# A Nanobody on the Helical Face of a DUF3572 Protein

The surface covered by this nanobody belonged to a DUF3572 domain-containing protein from Hyphomicrobiales. It was largely helical, with a patch of leucine, isoleucine and alanine side chains flanked by arginines and acidic residues. All structures and binding effects described here were computed, not measured in a laboratory.

Target sequence: MQSDRAESIGISALLFLAGDPQRLGRFLTLTGVGPQELRAEARSPHMLAAVLEHLLHDESLLLVFCASDGLPPEDIAPAQRLLAEMAGEIGDPEISA

Starting nanobody sequence: QVQLVESGGGLVQAGGSLRLSCAASGFTEDILFVYWYRQAPGKEREWVAAIIVGSGGTRYADSVKGRFTISRDNAKNTVYLQMNSLKPEDTAVYYCNVLSAVSSDALGSYWGQGTQVTVSA

Computed backbone of the complex, before any changes:
């Protein structure tokens, strides 16, 4: 359940959202992500983390996604955190010396 | 003008193979995602496969995993669905669905007319 699994979950979540134009449109509006940024960054850890964060804030949509993909809802938050770490979006190490 | 042309459907015996094509033209912006759906008589339309154009990420419905492969031609706006080990339950009209940017703030969803796949026992 390392970076490969988190990426797979993120890709599945993005493709799930994009299968419904209204769900995708809401994601873009709420996050400020433009269609051009989505096109350029669709598989980046930054983008995939943003998708999973969006789902984590919408429980009914999160449950629909997890049911469609056969995923435990408990796996989504760990996947989001790992993708955010890969993107450098949470907890930068501080070099003290 | 935007056009989606599906092809490759037909009649095939169980265990056989078909390759469906979805050729896209007339888009002013890059295509983002391509989906295949299918609808059998008396059933709801169901999702089959999806691909992220560019990066190549894919996703498949459980009922087709290991048998179907979605892919694209890098030189053209053409997406394929390779269908192997076909079963009578795969009999359906198959639809291509394309999601594309239409402006900096808007997305468009486009559907082909469908292509019939019939799998005989």
């Amino acid at each position: 359940m390392q970076s490969d699994r988190a990426e797979s979950i993120g890709i599945s979540a993005l493709l799930f959202l994009a299968g419904d134009p209204q769900r995708l449109g809401r994601f873009l509006t709420l996050t400020g992500v433009g269609p051009q940024e989505l096109r350029a960054e669709a598989r980046s850890p930054h983008m995939l983390a943003a998708v999973l964060e969006h789902l984590l804030h919408d429980e009914s949509l999160l449950l629909v996604f997890c049911a469609s993909d056969g995923l435990p809802p408990e796996d989504i938050a760990p996947a989001q955190r790992l993708l955010a770490e890969m993107a450098g979006e949470i907890g930068d190490p501080e070099i003290s010396a | 003008q935007v056009q989606l042309v599906e092809s490759g459907g037909g009649l095939v015996q169980a265990g056989g193979s078909l390759r469906l094509s979805c050729a896209a033209s007339g888009f002013t912006e890059d295509i983002l995602f391509v989906y295949w759906y299918r609808q059998a008589p008396g059933k709801e339309r169901e999702w089959v496969a999806a691909i992220i154009v560019g990066s190549g990420g894919t996703r498949y419905a459980d009922s087709v995993k290991g048998r179907f492969t979605i892919s694209r031609d890098n030189a053209k706006n053409t997406v394929y669905l390779q269908m192997n080990s076909l079963k009578p339950e795969d009999t359906a009209v198959y639809y291509c669905n394309v999601l594309s940017a239409v402006s900096s703030d808007a997305l468009g969803s486009y559907w082909g007319q469908g292509t019939q796949v019939t799998v005989s026992a």

Residues are numbered sequentially along each chain, not by an antibody scheme. In the starting model, the binder's CDR1 placed F33 against target L14, L15, A18 and L38, while binder Y35 reached the target backbone and binder D30 and L32 met target R39. From CDR2, A50, I52 and R59 gathered around target L15, and binder S55 lay against target R43. CDR3 set L107 against target L24 and P35.

Each design carried one swap in the binder and was compared with the reference, the best design up to that point.

## Around target R39 and A18

The first design examined S104->D in CDR3, which left predicted binding essentially unaffected. Serine had only grazed target G34 and P35, whereas aspartate formed a salt bridge with target R39. The charges were complementary, but a surface ion pair may repay little more than the cost of removing water from its partners. The starting design remained the reference.

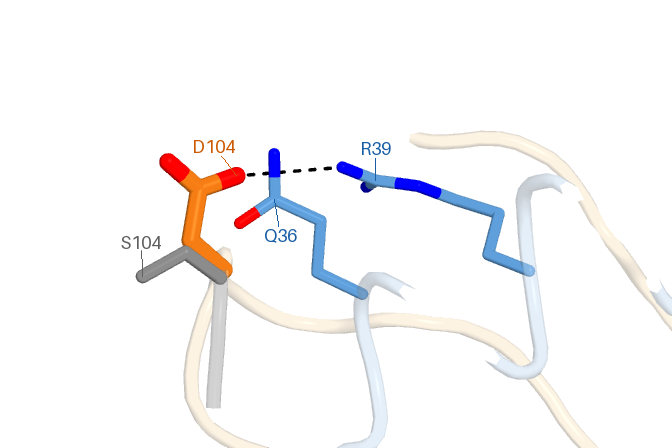
S104->D near target Q36 and R39, with the old binder laid onto the new pose, the old side chain in gray, the new one in orange and target residues in blue. In every panel, a dashed line is a polar contact in that particular model; the discussion ignores those that don't recur across predictions.

As a variant of the reference, Y35->I in CDR1 was predicted to be about as effective a binder. Tyrosine had rested against target L15, A18 and G19 and hydrogen-bonded to the backbone of L15 and G19. Isoleucine kept only the contact with A18, which suggested that the ring and its hydroxyl brought little net benefit. The swap was not kept.

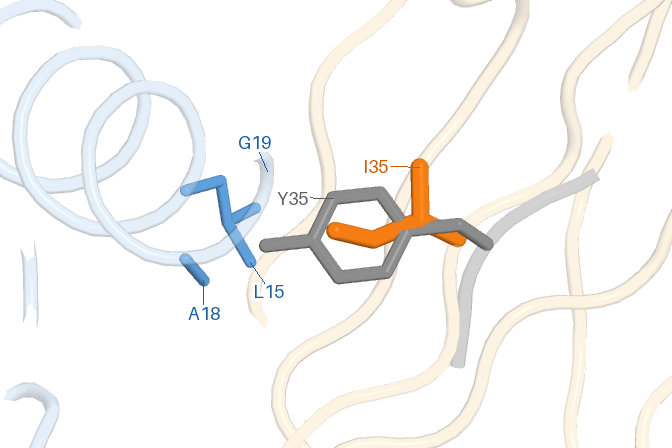
Y35->I beside target L15, A18 and G19.

One would expect the L32->K variant, compared with the reference, to bind far more weakly. This CDR1 leucine had lain along target R39, and with lysine the complex could not be modelled reliably. Repulsion between lysine and arginine was a plausible cause, though there were no new contacts to inspect. Leucine stayed.

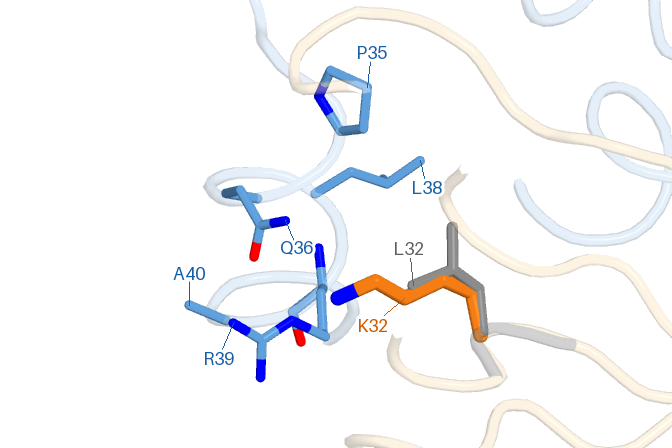
L32->K laid onto the earlier design's pose, near target P35, Q36, L38, R39 and A40.

## Along the nonpolar patch

With L99->I in CDR3, predicted binding was enhanced. Both isomers made only glancing contact with target A18 and L24, so direct packing did not explain the gain. Elsewhere, binder Y35 acquired a hydrogen bond to the backbone of target A18, and the β-branched isoleucine may have shifted how its neighbours sat. This design became the reference.

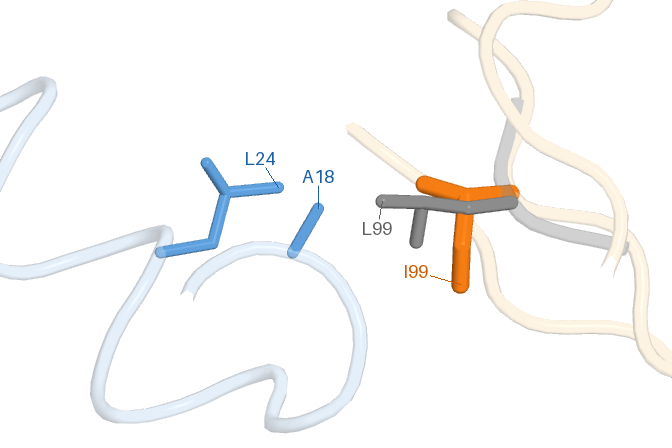
L99->I beside target A18 and L24.

The I52->K variant was a far weaker binder in the prediction. In the reference, this CDR2 isoleucine had leaned on target L15, but lysine yielded no dependable arrangement of the two proteins. Burying a charge against a nonpolar surface is costly, which probably accounted for the loss. The swap was discarded.

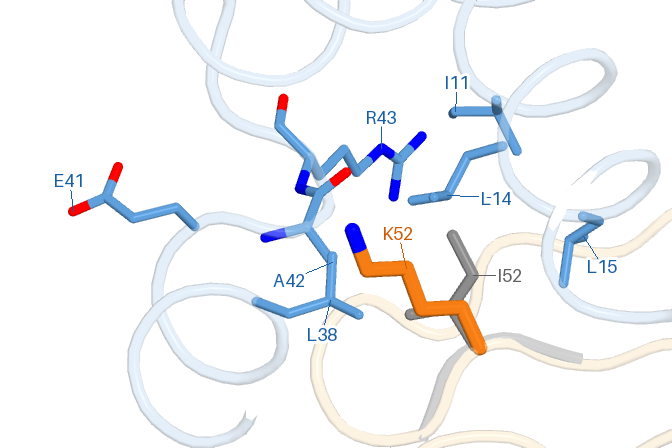
I52->K laid onto the earlier design's pose, among target I11, L14, L15, L38 and A42.

G57->R, also in CDR2, was expected to bind much less tightly than the reference. Glycine had sat just within reach of target I11, L15 and R43. Arginine pressed against I11, but binder S55 lost its backbone hydrogen bond to target R43. The added side chain seemed to have unsettled the loop, and glycine was retained.

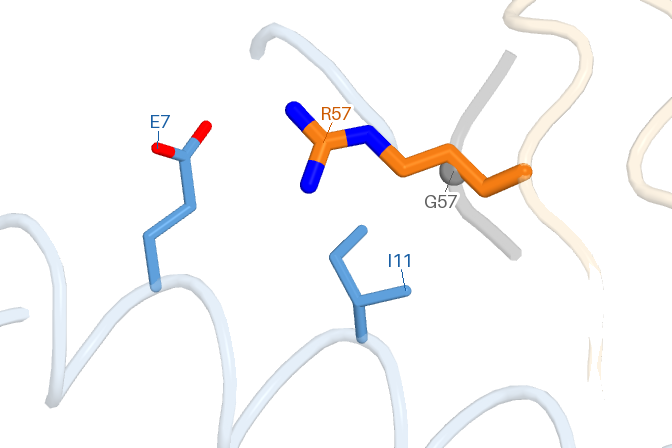
G57->R near target E7 and I11.

The next design examined F33->H in CDR1, and computed binding was greatly diminished. Phenylalanine had nestled among target L14, L15, A18 and L38, while the histidine variant had no trustworthy placement. Histidine is aromatic too, but its smaller, more polar ring presumably suited these hydrocarbon neighbours poorly. The reference stood.

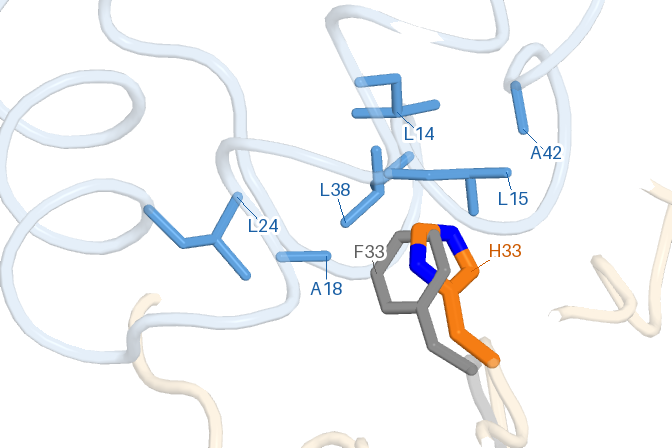
F33->H among target L14, L15, A18, L24, L38 and A42.

As a variant of the same reference, F33->P was a far weaker predicted binder. No reliable model showed what replaced the ring's contacts with target L14, L15, A18 and L38. Proline is nonpolar, but it is short and constrains the backbone. Together, the two swaps suggested a need for both bulk and hydrophobicity here, and phenylalanine remained.

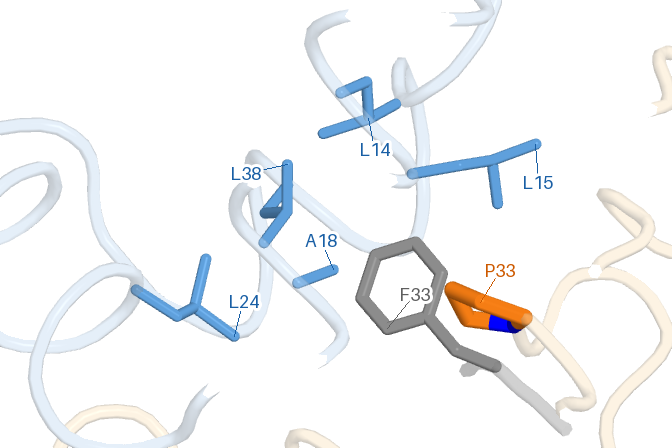
F33->P among target L14, L15, A18, L24 and L38.

## The borders of the patch

One would expect D30->S in CDR1 to bind about as tightly as the reference. Aspartate had both touched target R39 and formed a salt bridge with it, and serine kept the contact without the charge. As with binder position 104, pairing an acid with this arginine appeared to matter little. The swap was not carried forward.

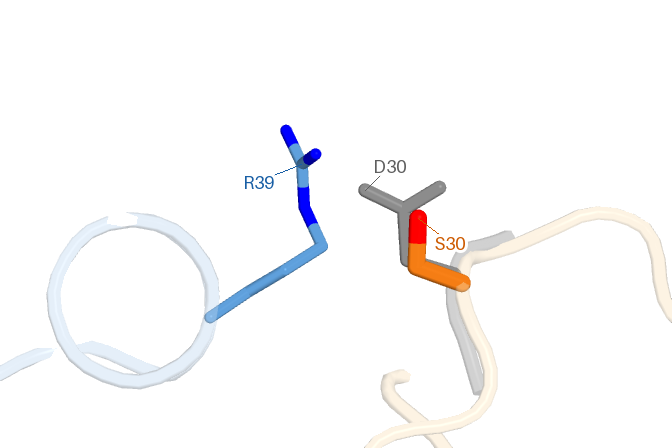
D30->S beside target R39.

L107->F in CDR3 had no appreciable effect on modelled binding. Leucine had covered target L24, L28 and P35, and the larger ring extended that coverage to G25. Meanwhile, binder Y35 and Y37 lost their hydrogen bonds to the backbone of target A18 and G19, respectively. The gain and losses may have cancelled, and leucine stayed.

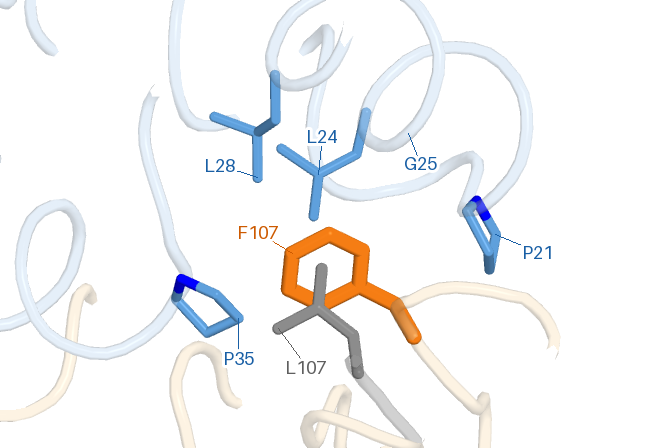
L107->F near target P21, L24, G25, L28 and P35.

The S55->N variant in CDR2 was predicted to be a roughly equivalent binder. Like serine, asparagine lay against target R43 and hydrogen-bonded to it through the binder's backbone. The new amide found no partner of its own on the target, and binder Y35 lost its bond to the backbone of target A18. The reference did not change.

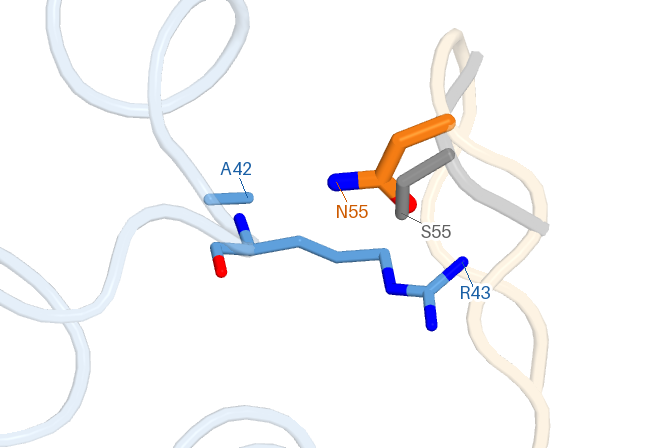
S55->N beside target A42 and R43.

Compared with the reference, S55->Q was expected to bind more tightly. Glutamine preserved the interactions with target R43 and added a hydrogen bond to the backbone of target A40, near the end of a helix. Carbonyl groups at helix ends often lack partners, and glutamine, one methylene longer than asparagine, probably had the reach to serve one. This design, carrying I99 and Q55, became the reference.

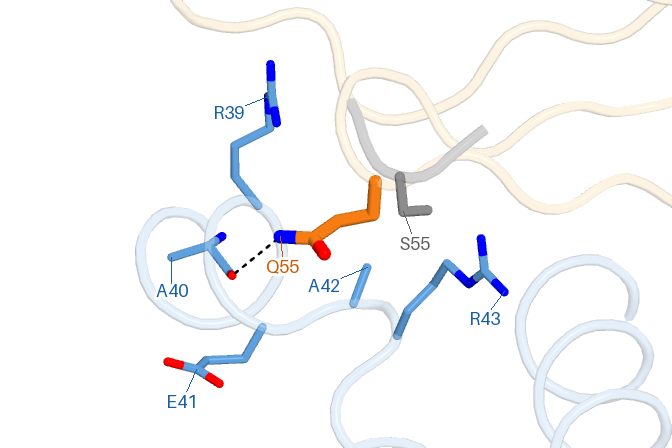
S55->Q near target R39, A40, E41, A42 and R43.

## The helical surface at target L15, A18 and L38

When Y35->L was examined, predicted binding was enhanced. Tyrosine's packing against target L15, A18 and G19 dwindled to light contact, and its hydrogen bonds to the target backbone disappeared. However, binder F33 now reached target L24, so the smaller residue may have let that ring settle more fully. Isoleucine had been neutral here in an earlier reference, suggesting that shape or the intervening swaps also mattered. L35 joined the reference.

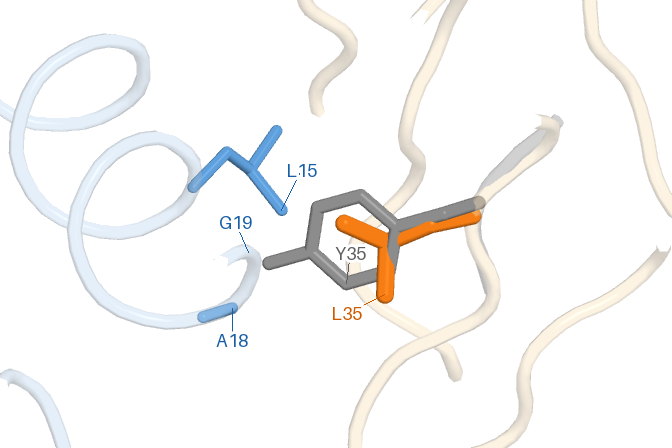
Y35->L beside target L15, A18 and G19.

As a variant of this reference, L32->I was computed to be about equally effective. Isoleucine retained leucine's contact with target R39 and added L38. Binder E29 gained a backbone hydrogen bond to target R39 and binder A101 met target P35, while binder D30 lost touch with R39. The position seemed to accept either aliphatic isomer, but the added contacts brought no clear benefit and the swap was not kept.

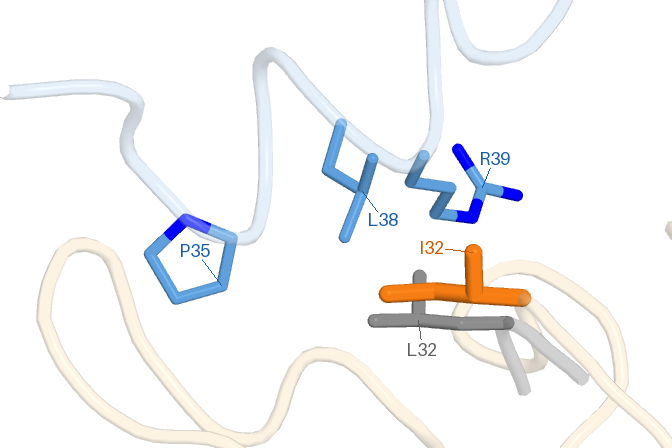
L32->I near target P35, L38 and R39.

One would expect A50->I in CDR2 to bind far more weakly than the reference. Alanine had fitted against target L15, and isoleucine reached A18 as well. Binder D30 and A101 gained contacts with target Q36 and P35, respectively, but binder R59 lost a hydrogen bond to the backbone of target S12. The contacts did not readily explain so large a drop, although extra bulk may have shifted the binder's seating. Alanine was retained.

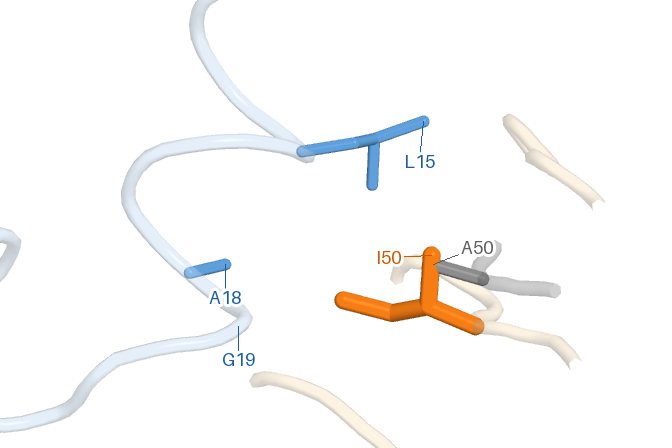
A50->I near target L15, A18 and G19.

## The loops facing target R43 and R39

G57->P sharply diminished predicted binding. Where glycine had only brushed target I11, L15 and R43, proline made closer contact with I11 and R43. Yet binder Q55 lost its hydrogen bonds to target A40 and R43, and binder R59 lost its bond to target S12. Arginine had also disturbed this loop, so the position probably depended on glycine's small size or backbone freedom. The swap was dropped.

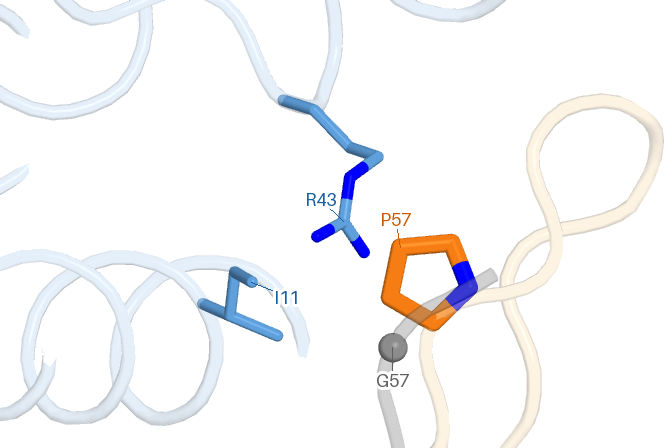
G57->P beside target I11 and R43.

The neighbouring G56->F variant was modelled as a weaker binder than the reference. Glycine had scarcely met target R43. With phenylalanine, the backbone at this position hydrogen-bonded to R43, while binder Q55 lost its own backbone bond to that residue. The loop appeared to have rearranged without finding any packing for the ring, and glycine stayed.

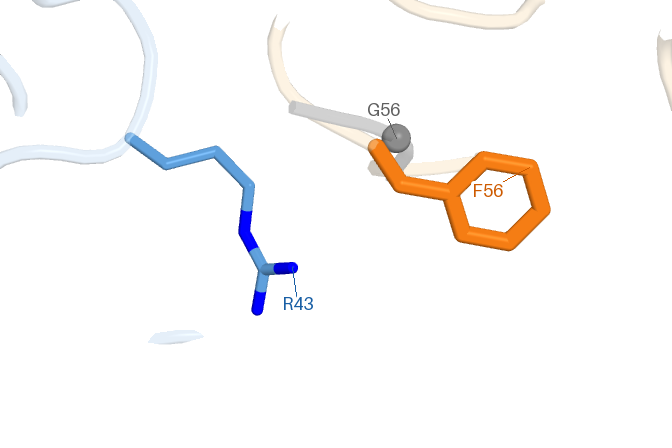
G56->F beside target R43.

D30->G in CDR1 was expected to bind more tightly than the reference. Aspartate had by then been lying against target R39 without a salt bridge, and glycine gave up most of that contact. In return, binder E29 formed a backbone hydrogen bond to target Q36, binder L32 reached target L38, and binder Q55 met target A42. Since serine had earlier been neutral, the gain probably owed more to glycine's flexibility or size than to removal of the charge. The swap was kept.

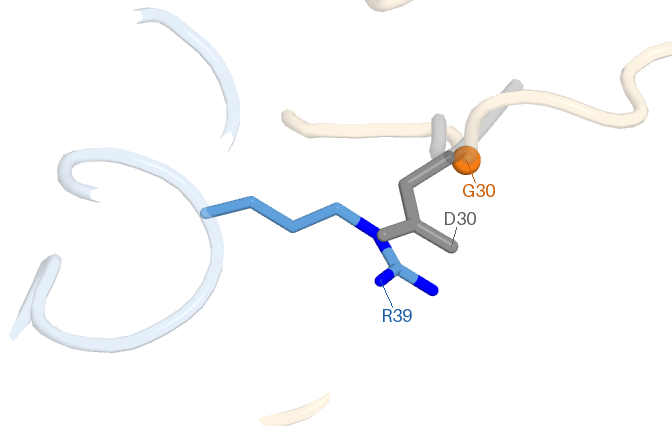
D30->G beside target R39.

## The interface as a whole

The best design combined D30->G + Y35->L + S55->Q + L99->I. It was predicted to bind far better than the starting nanobody, and its interface was modelled with confidence.

Its sequence: QVQLVESGGGLVQAGGSLRLSCAASGFTEGILFVLWYRQAPGKEREWVAAIIVGQGGTRYADSVKGRFTISRDNAKNTVYLQMNSLKPEDTAVYYCNVISAVSSDALGSYWGQGTQVTVSA

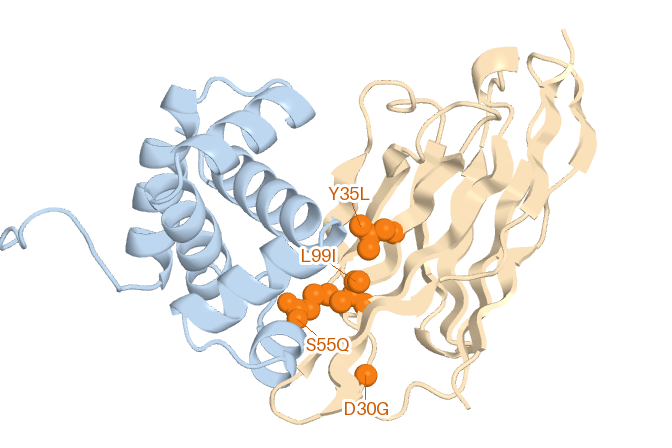
The whole final complex, with the target in pale blue, the binder in pale orange and the side chains that differ from the start as orange spheres.

The predictions favored a closely fitted nonpolar centre. Binder F33 supplied a large hydrophobic ring for target L14, L15, A18, L24 and L38, while a small A50 and an aliphatic I52 on the binder covered target L15. Leucine was preferred to tyrosine at binder position 35, and isoleucine to leucine at 99, apparently for indirect reasons. Binder position 32 accepted leucine or isoleucine, and 107 accepted leucine or phenylalanine.

Around that centre, the favored design made hydrogen bonds to the target's backbone. Binder position 55 was best served by the long amide of glutamine, which in the final model reached target R39, A40, A42 and R43. Binder Y37 bonded to target G19, and binder R59 bonded to target S12 while also engaging the S68 and D69 side chains, although neither binder residue was varied. Glycine was favored at binder positions 30, 56 and 57.

The changes to avoid in the binder, according to the predictions, were lysine at 32 or 52, a polar or short side chain at 33, added bulk at 50, and large or rigid residues at 56 and 57. Salt bridges to target R39 offered no clear advantage, and extra packing did not pay when it came at the expense of the hydrogen bonds made by CDR2.